The target was an AsnC/Lrp ligand binding domain-containing transcription regulator from Salipiger, or possibly one domain of it: MTTCVFVQIRCTPGTTYKVAEEIALREIHSELYSTSGEWDLLVKLYIPEGSDVGHYINEQLADVPGIERTLTTLTFKAF

The starting binder was an antibody Fv: VH: QVQLVQSGAEVKKPGASVKVSCKAFGYTYTVKTIHWVRQAPGQGLEWVGWIDRKEPETNYAQKFQGRVTMTRDTSISTAYMELSRLRSDDTAVYYCARGPLFPSLIDIWGQGTMVTVSS VL: DIQMTQSPSSVSASVGDRVTIACRASESIRDRLNWYQQRPGKAPQLLIYAADWLRSGVPSRFSGSGSGTDFTLTINSLQPEDFATYYCQQGYTSTSTFGGGTKLEIK

This is the structural model for those sequences.
């Protein structure tokens, strides 16, 4: 059973589109959105069963140029 | 990772139609669009069009308007390109390719399908 | 439609050389310019996207630059495996277009 997680991403100004393309090329997202407000991108993804959530997210997003900070939101149940 | 597998080579006469298929395997969430790009022998790449996954919207290069139809069957992760009223200068390798982030980027390509139009 | 013009149409160079390939758009495409490598008999492969971002796994000797209408691809120490044809592609409009290609021949 895979865990659904949302990651909000704040990008260096002017890099949001490029960051989005890198995420898409890495094939980690099931959904990807640009957003208004404090965060620039919202990523929906699934954590493989048995994986540490924090480690997995860091490994997937490591060295993506233009990411300033992220906020990971775990989900427990879809209604 | 995503892999695109195309149907086999076709030999057609002028005036006929051809329909090429492109099936996606793997993490297909990221197959947002399928682009079709052709390459005549010894020539460059020529964009034919794309079809998106969701409400299948299509967009065709002006050169192909009225002769090309792109369709998609999401239940079997397969896209199709049909080209009608074939002429000898349609002889080319036809590639399908993934657009993971609509419409800006093409990254993963199928193996290509040779379509030969000769009398 | 946005027209993409590549130059030169072919180039011969030696291993270790620095090679630069140009691509010009007929109107601004901002940074929506991608570069592809096609080896003989193979499908194209993405090298660079968004003008200057290197796809993961592409050797660092490849680099891209430019914005607006003028773009370059640079190979900084040409290797034998770099013998191929290179295409630029604009992804700015919904009717994408490719440049005419640049064939790189190794002396």

The site centered on a helical stretch of the target from Thr15 to Arg26, where nonpolar Ala20, Ala24 and Leu25 lay among charged Lys18, Glu21 and Glu22. It continued through a loop bearing Glu27 and His29 into a strand, and also took in Glu59, Asp63, Pro65 and Gly66. All structures and outcomes here were computed rather than measured, and real binding may differ.

Binder residues are marked VH or VL, and unmarked residues belong to the target. Numbering is sequential along each chain. Each variant was made from the current lead, initially the starting Fv.

## VL D52Y

Tyrosine replaced VL Asp52 in CDR-L2. The aspartate had no assignable partners, because the starting Fv could not be placed reliably on the target. With this variant, binding was expected to decrease. The placement remained uncertain, so no contact explained the result.

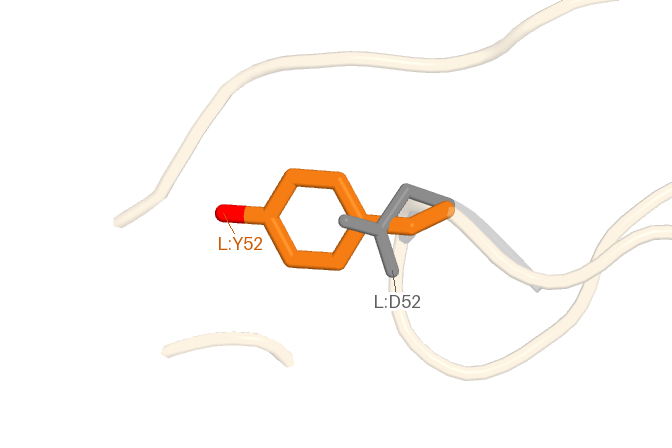
VL D52Y is shown with the old binder laid onto the new pose, the old side chain gray and the new one orange; target residues, blue in close-ups, are too distant to appear. These views use one predicted model apiece and draw its polar contacts as dashes; the discussion ignores those that don't recur across predictions.

## VH D107Y

VH Asp107 in CDR-H3, likewise without defined partners, became tyrosine. The modelled association seemed to deteriorate. Again no dependable pose emerged to show why, and the starting Fv remained the current lead.

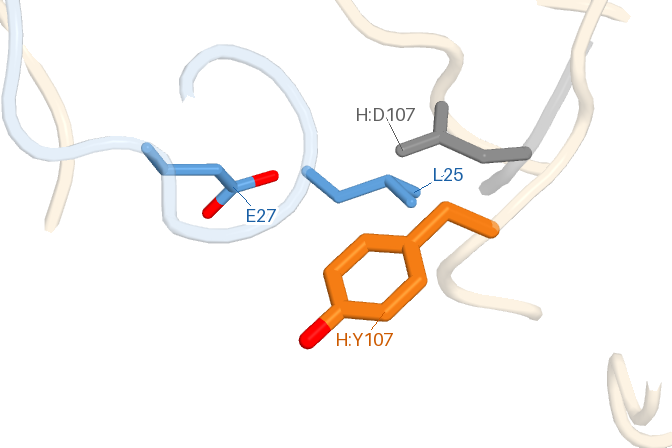
VH D107Y is shown with target Leu25 and Glu27.

## VH T30H

Histidine replaced VH Thr30 in CDR-H1, whose contacts were also unknown. The replacement was predicted to strengthen binding greatly, and the variant became the current lead. The Fv now took a defined position, with VH His30 resting against Glu27 and hydrogen bonding to the backbone of His29. Imidazole probably suited this loop because it combines a flat packing surface with precisely oriented polar atoms.

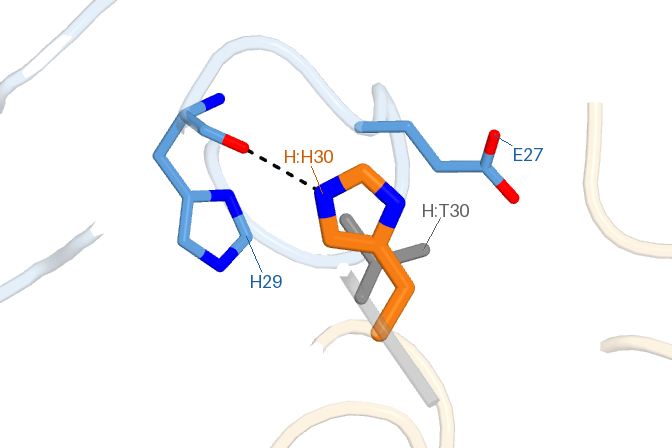
VH T30H is shown with target Glu27 and His29.

## VH Y29R/VL R32L

VH Tyr29 in CDR-H1, which lay against His29, Ser30 and Glu31, became arginine. VL Arg32 in CDR-L1, which had no persistent target contact, became leucine. The pair was evaluated for its effect on binding, and the prediction was favorable, so both were carried forward.

VH Arg29 only grazed Ser30 and Glu31, VL Leu32 found no lasting partner, and VH Tyr27 lost its contact with Ser30. These changes did not explain the gain, and neither replacement could be credited alone.

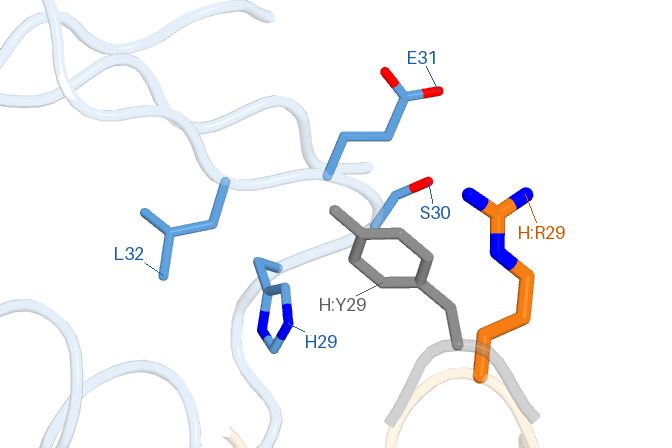
VH Y29R is shown with target His29, Ser30, Glu31 and Leu32.

## VL W53S

Serine replaced VL Trp53 in CDR-L2, whose indole covered Thr15, Lys18, Val19 and Pro65. The variant was predicted to engage the target less strongly than the current lead did. The serine merely brushed Lys18. VL Asp52 gained a salt bridge to that lysine, but VH Val2 lost contact with Glu27, and the VH Phe102 backbone lost its hydrogen bond to Glu21. The new ion pair apparently could not make up for the broad surface that tryptophan had buried.

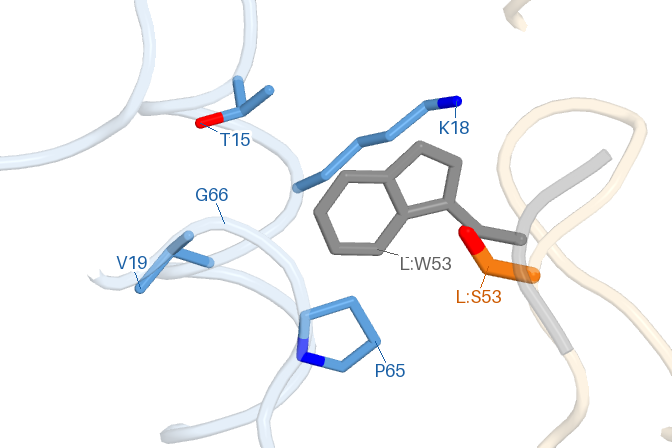
VL W53S is shown with target Thr15, Lys18, Val19, Pro65 and Gly66.

## VH H30K

VH His30, which touched Glu27 and His29 and bonded to the latter's backbone, became lysine. Binding was expected to fall sharply relative to the current lead. Lysine still reached both residues, but its hydrogen bond moved to the Glu27 backbone, and the bond from VH Phe102 to Glu21 disappeared. A positive charge beside a glutamate can look attractive, yet the shape and bonding geometry of histidine seemed to matter more.

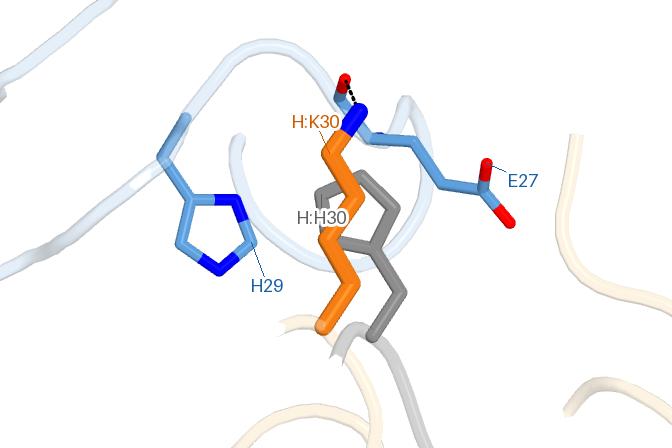
VH H30K is shown with target Glu27 and His29.

## VH L105R/VL S56R

Arginine replaced both VH Leu105 in CDR-H3, which rested on Glu21 and Leu25, and VL Ser56 in CDR-L2, which scarcely reached Glu22 and Arg26. With this pair, the computed association appeared to worsen.

VH Arg105 formed a salt bridge with Glu21 but gave up Leu25, and VH Phe102 lost its bond to Glu21. VL Arg56 paired with Asp63 while lying against the like-charged Arg26. Lost nonpolar packing or charge repulsion could have outweighed the salt bridges, and this variant alone could not distinguish them.

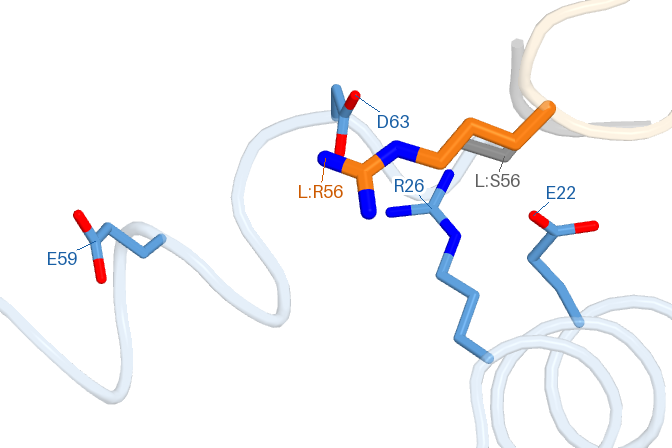
VL S56R is shown with target Glu22, Arg26, Glu59 and Asp63.

## VH R98T

VH Arg98 in CDR-H3 lay along Glu27 and formed a salt bridge with it. Its replacement by threonine was predicted to weaken binding severely, and the Fv could no longer be positioned with confidence. Threonine has neither the reach nor the charge of arginine, which suggested that the pairing with Glu27 had anchored the complex.

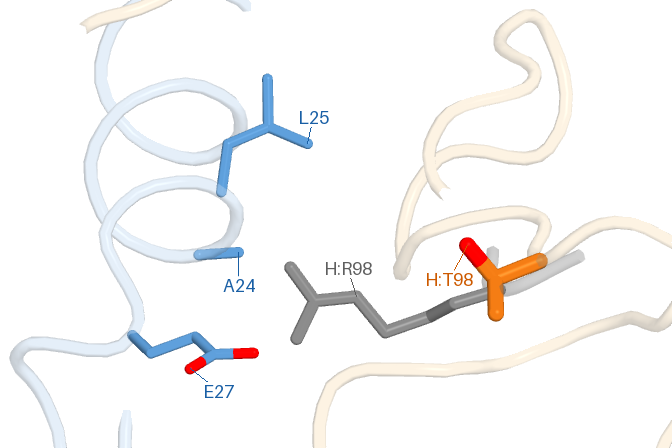
VH R98T is shown with target Ala24, Leu25 and Glu27.

## VH H30F/VL W53S

Phenylalanine replaced VH His30 at Glu27 and His29, while serine replaced VL Trp53 over Thr15, Lys18, Val19 and Pro65. The predicted effect on binding was strongly unfavorable, and no reliable pose remained. The setback exceeded that of VL W53S alone, so phenylalanine probably added to it, perhaps because its ring cannot supply the hydrogen bond that histidine made.

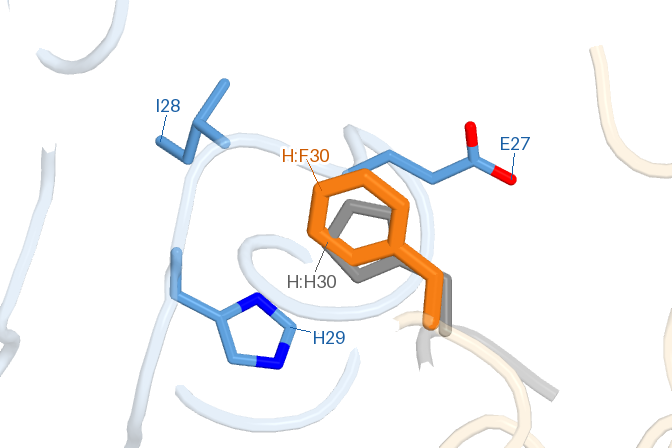
VH H30F is shown with target Glu27, Ile28 and His29.

## VH F102G

Glycine replaced VH Phe102 in CDR-H3, which leaned on Tyr17 and bonded through its backbone to Glu21. In the model, the variant engaged the target about as strongly as the current lead did, and it was not adopted. Glycine kept no regular contact with the target. The ring and the backbone bond therefore seemed to contribute little on balance, and loss of that bond was a doubtful explanation for earlier setbacks.

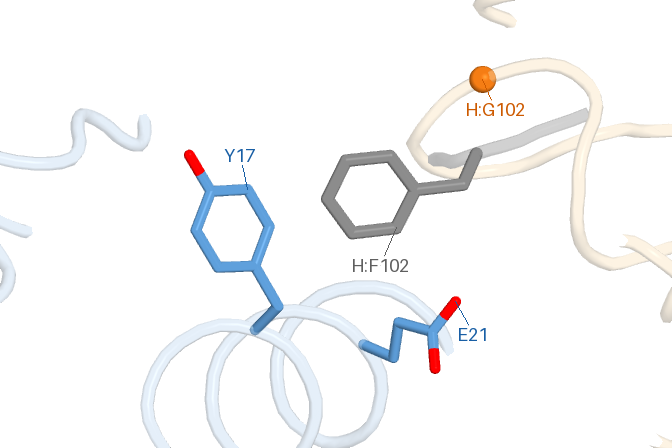
VH F102G is shown with target Tyr17 and Glu21.

## VH L101S/VL S56E

VH Leu101 in CDR-H3, nestled among Ala20, Glu21, Ala24 and Leu32, became serine. VL Ser56, at the fringe of Glu22 and Arg26, became glutamate. Once both replacements were included, binding was expected to decrease greatly.

VH Ser101 only skimmed Glu21 and Ala24, and VH Phe102 lost its Tyr17 contact and its bond to Glu21. VL Glu56 met Arg26 but brought its negative charge close to Asp63. Uncovering the largely nonpolar patch and placing two carboxylates together were both plausible costs.

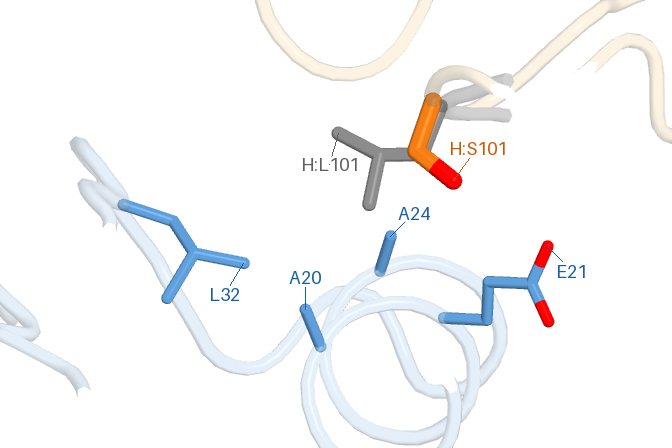
VH L101S is shown with target Ala20, Glu21, Ala24 and Leu32.

## VL S56R

VL Ser56, in faint contact with Glu22 and Arg26, became arginine, this time alone. The modelled association seemed to improve, and the variant became the current lead. The longer side chain formed a salt bridge with Asp63, hydrogen bonded to the Glu59 backbone and lay against Arg26. These interactions apparently outweighed repulsion between the arginines. The result also pointed to VH L105R as the harmful member of the earlier pair.

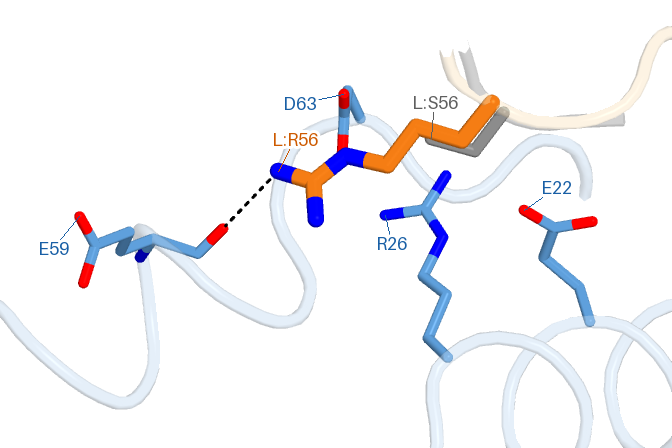
VL S56R is shown with target Glu22, Arg26, Glu59 and Asp63.

## VH H30L/VH L101G

Leucine replaced VH His30, which touched Glu27 and bonded to the His29 backbone. Glycine replaced VH Leu101 over Ala20, Glu21, Ala24 and Leu32. Together they were predicted to weaken binding substantially.

VH Leu30 contacted Glu27 and His29 without a hydrogen bond, and VH Gly101 had no stable partner. VH Phe102 traded Tyr17 and its Glu21 bond for contact with Ala20, while VH Tyr27 regained Ser30. The missing histidine bond and the vacated patch may both have mattered, although their shares could not be separated.

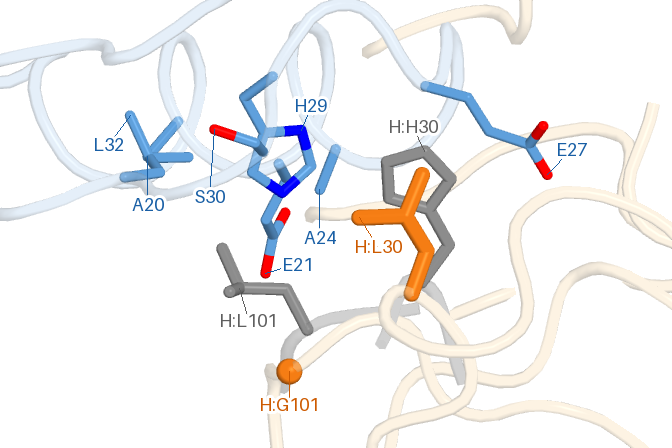
VH H30L/VH L101G is shown with target Ala20, Glu21, Ala24, Glu27, His29, Ser30 and Leu32.

## VH F102G revisited

In the current lead, VH Phe102 touched Tyr17 and Glu21 and retained its backbone bond to Glu21. Glycine was evaluated here again, and the predicted effect was essentially neutral, leaving the current lead in place. Those contacts vanished, but VH Ser104 gained a hydrogen bond to Glu21 and VH His30 settled against His29. Such adjustments may have offset any small loss.

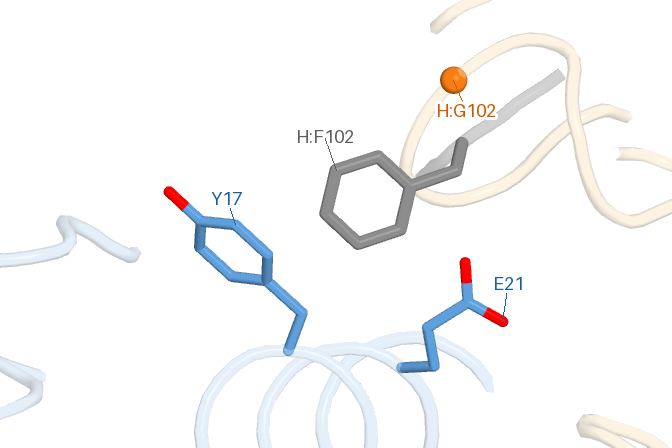
VH F102G is shown with target Tyr17 and Glu21.

## VH L105N

VH Leu105, lying across Glu21 and Leu25, became asparagine, which is similar in size but polar. The variant was predicted to engage the target less strongly than the current lead did. Asparagine touched Glu21 and hydrogen bonded to it but no longer met Leu25, and VH Phe102 lost its bond to Glu21. As with arginine here, a polar interaction with Glu21 seemed a poor exchange for nonpolar contact with Leu25.

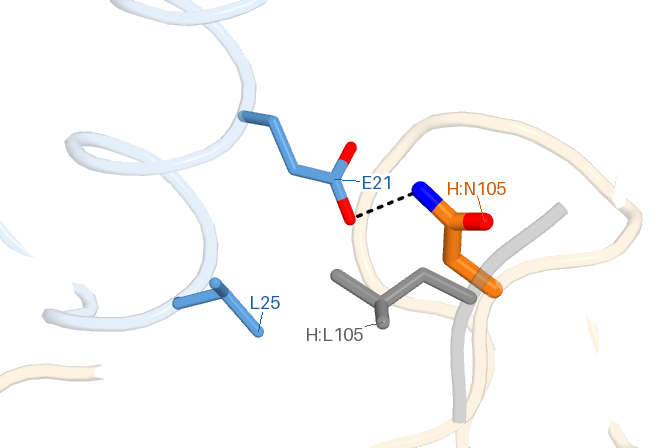
VH L105N is shown with target Glu21 and Leu25.

## The final design and the target's preferences

The best design carried VH Y29R/VH T30H/VL R32L/VL S56R. Its predicted binding was far better than that of the starting Fv, and its interface was modelled with moderate confidence.

Its sequence was: VH: QVQLVQSGAEVKKPGASVKVSCKAFGYTRHVKTIHWVRQAPGQGLEWVGWIDRKEPETNYAQKFQGRVTMTRDTSISTAYMELSRLRSDDTAVYYCARGPLFPSLIDIWGQGTMVTVSS VL: DIQMTQSPSSVSASVGDRVTIACRASESIRDLLNWYQQRPGKAPQLLIYAADWLRRGVPSRFSGSGSGTDFTLTINSLQPEDFATYYCQQGYTSTSTFGGGTKLEIK

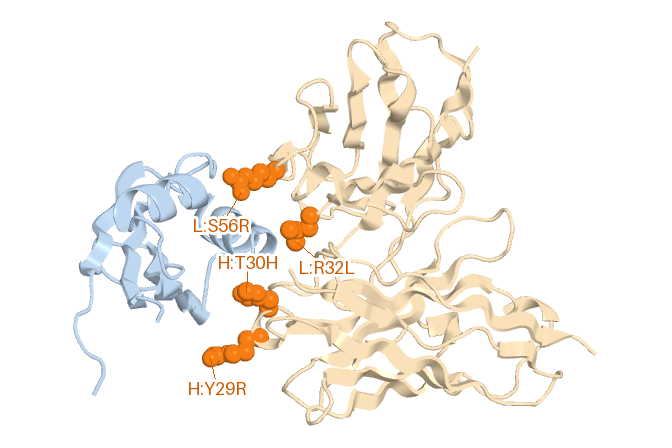
The final complex is shown with the target pale blue, the binder pale orange and the side chains that differ from the start as orange spheres.

At the target's loop, the predictions favored histidine at VH 30, bonded to the His29 backbone, and arginine at VH 98, paired with Glu27. Along the helix they favored nonpolar bulk: leucine at VH 101 over Ala20, Ala24 and nearby Leu32, leucine at VH 105 against Leu25, and tryptophan at VL 53 across Thr15, Lys18, Val19 and Pro65. At VL 56 they preferred a long, positive side chain able to reach Asp63. VH Arg29 and VL Leu32 were supported only as a pair, and the ring of VH Phe102 appeared dispensable.

The predictions argued against exchanging VH His30, even for a positive residue, and against shrinking VH Arg98, VH Leu101 or VL Trp53, although VH Leu101 was changed only in combination. Tyrosine at VL 52 or VH 107 was disfavored in the starting Fv. Added salt bridges and hydrogen bonds did not improve predicted binding when they came at the expense of nonpolar packing on the helix.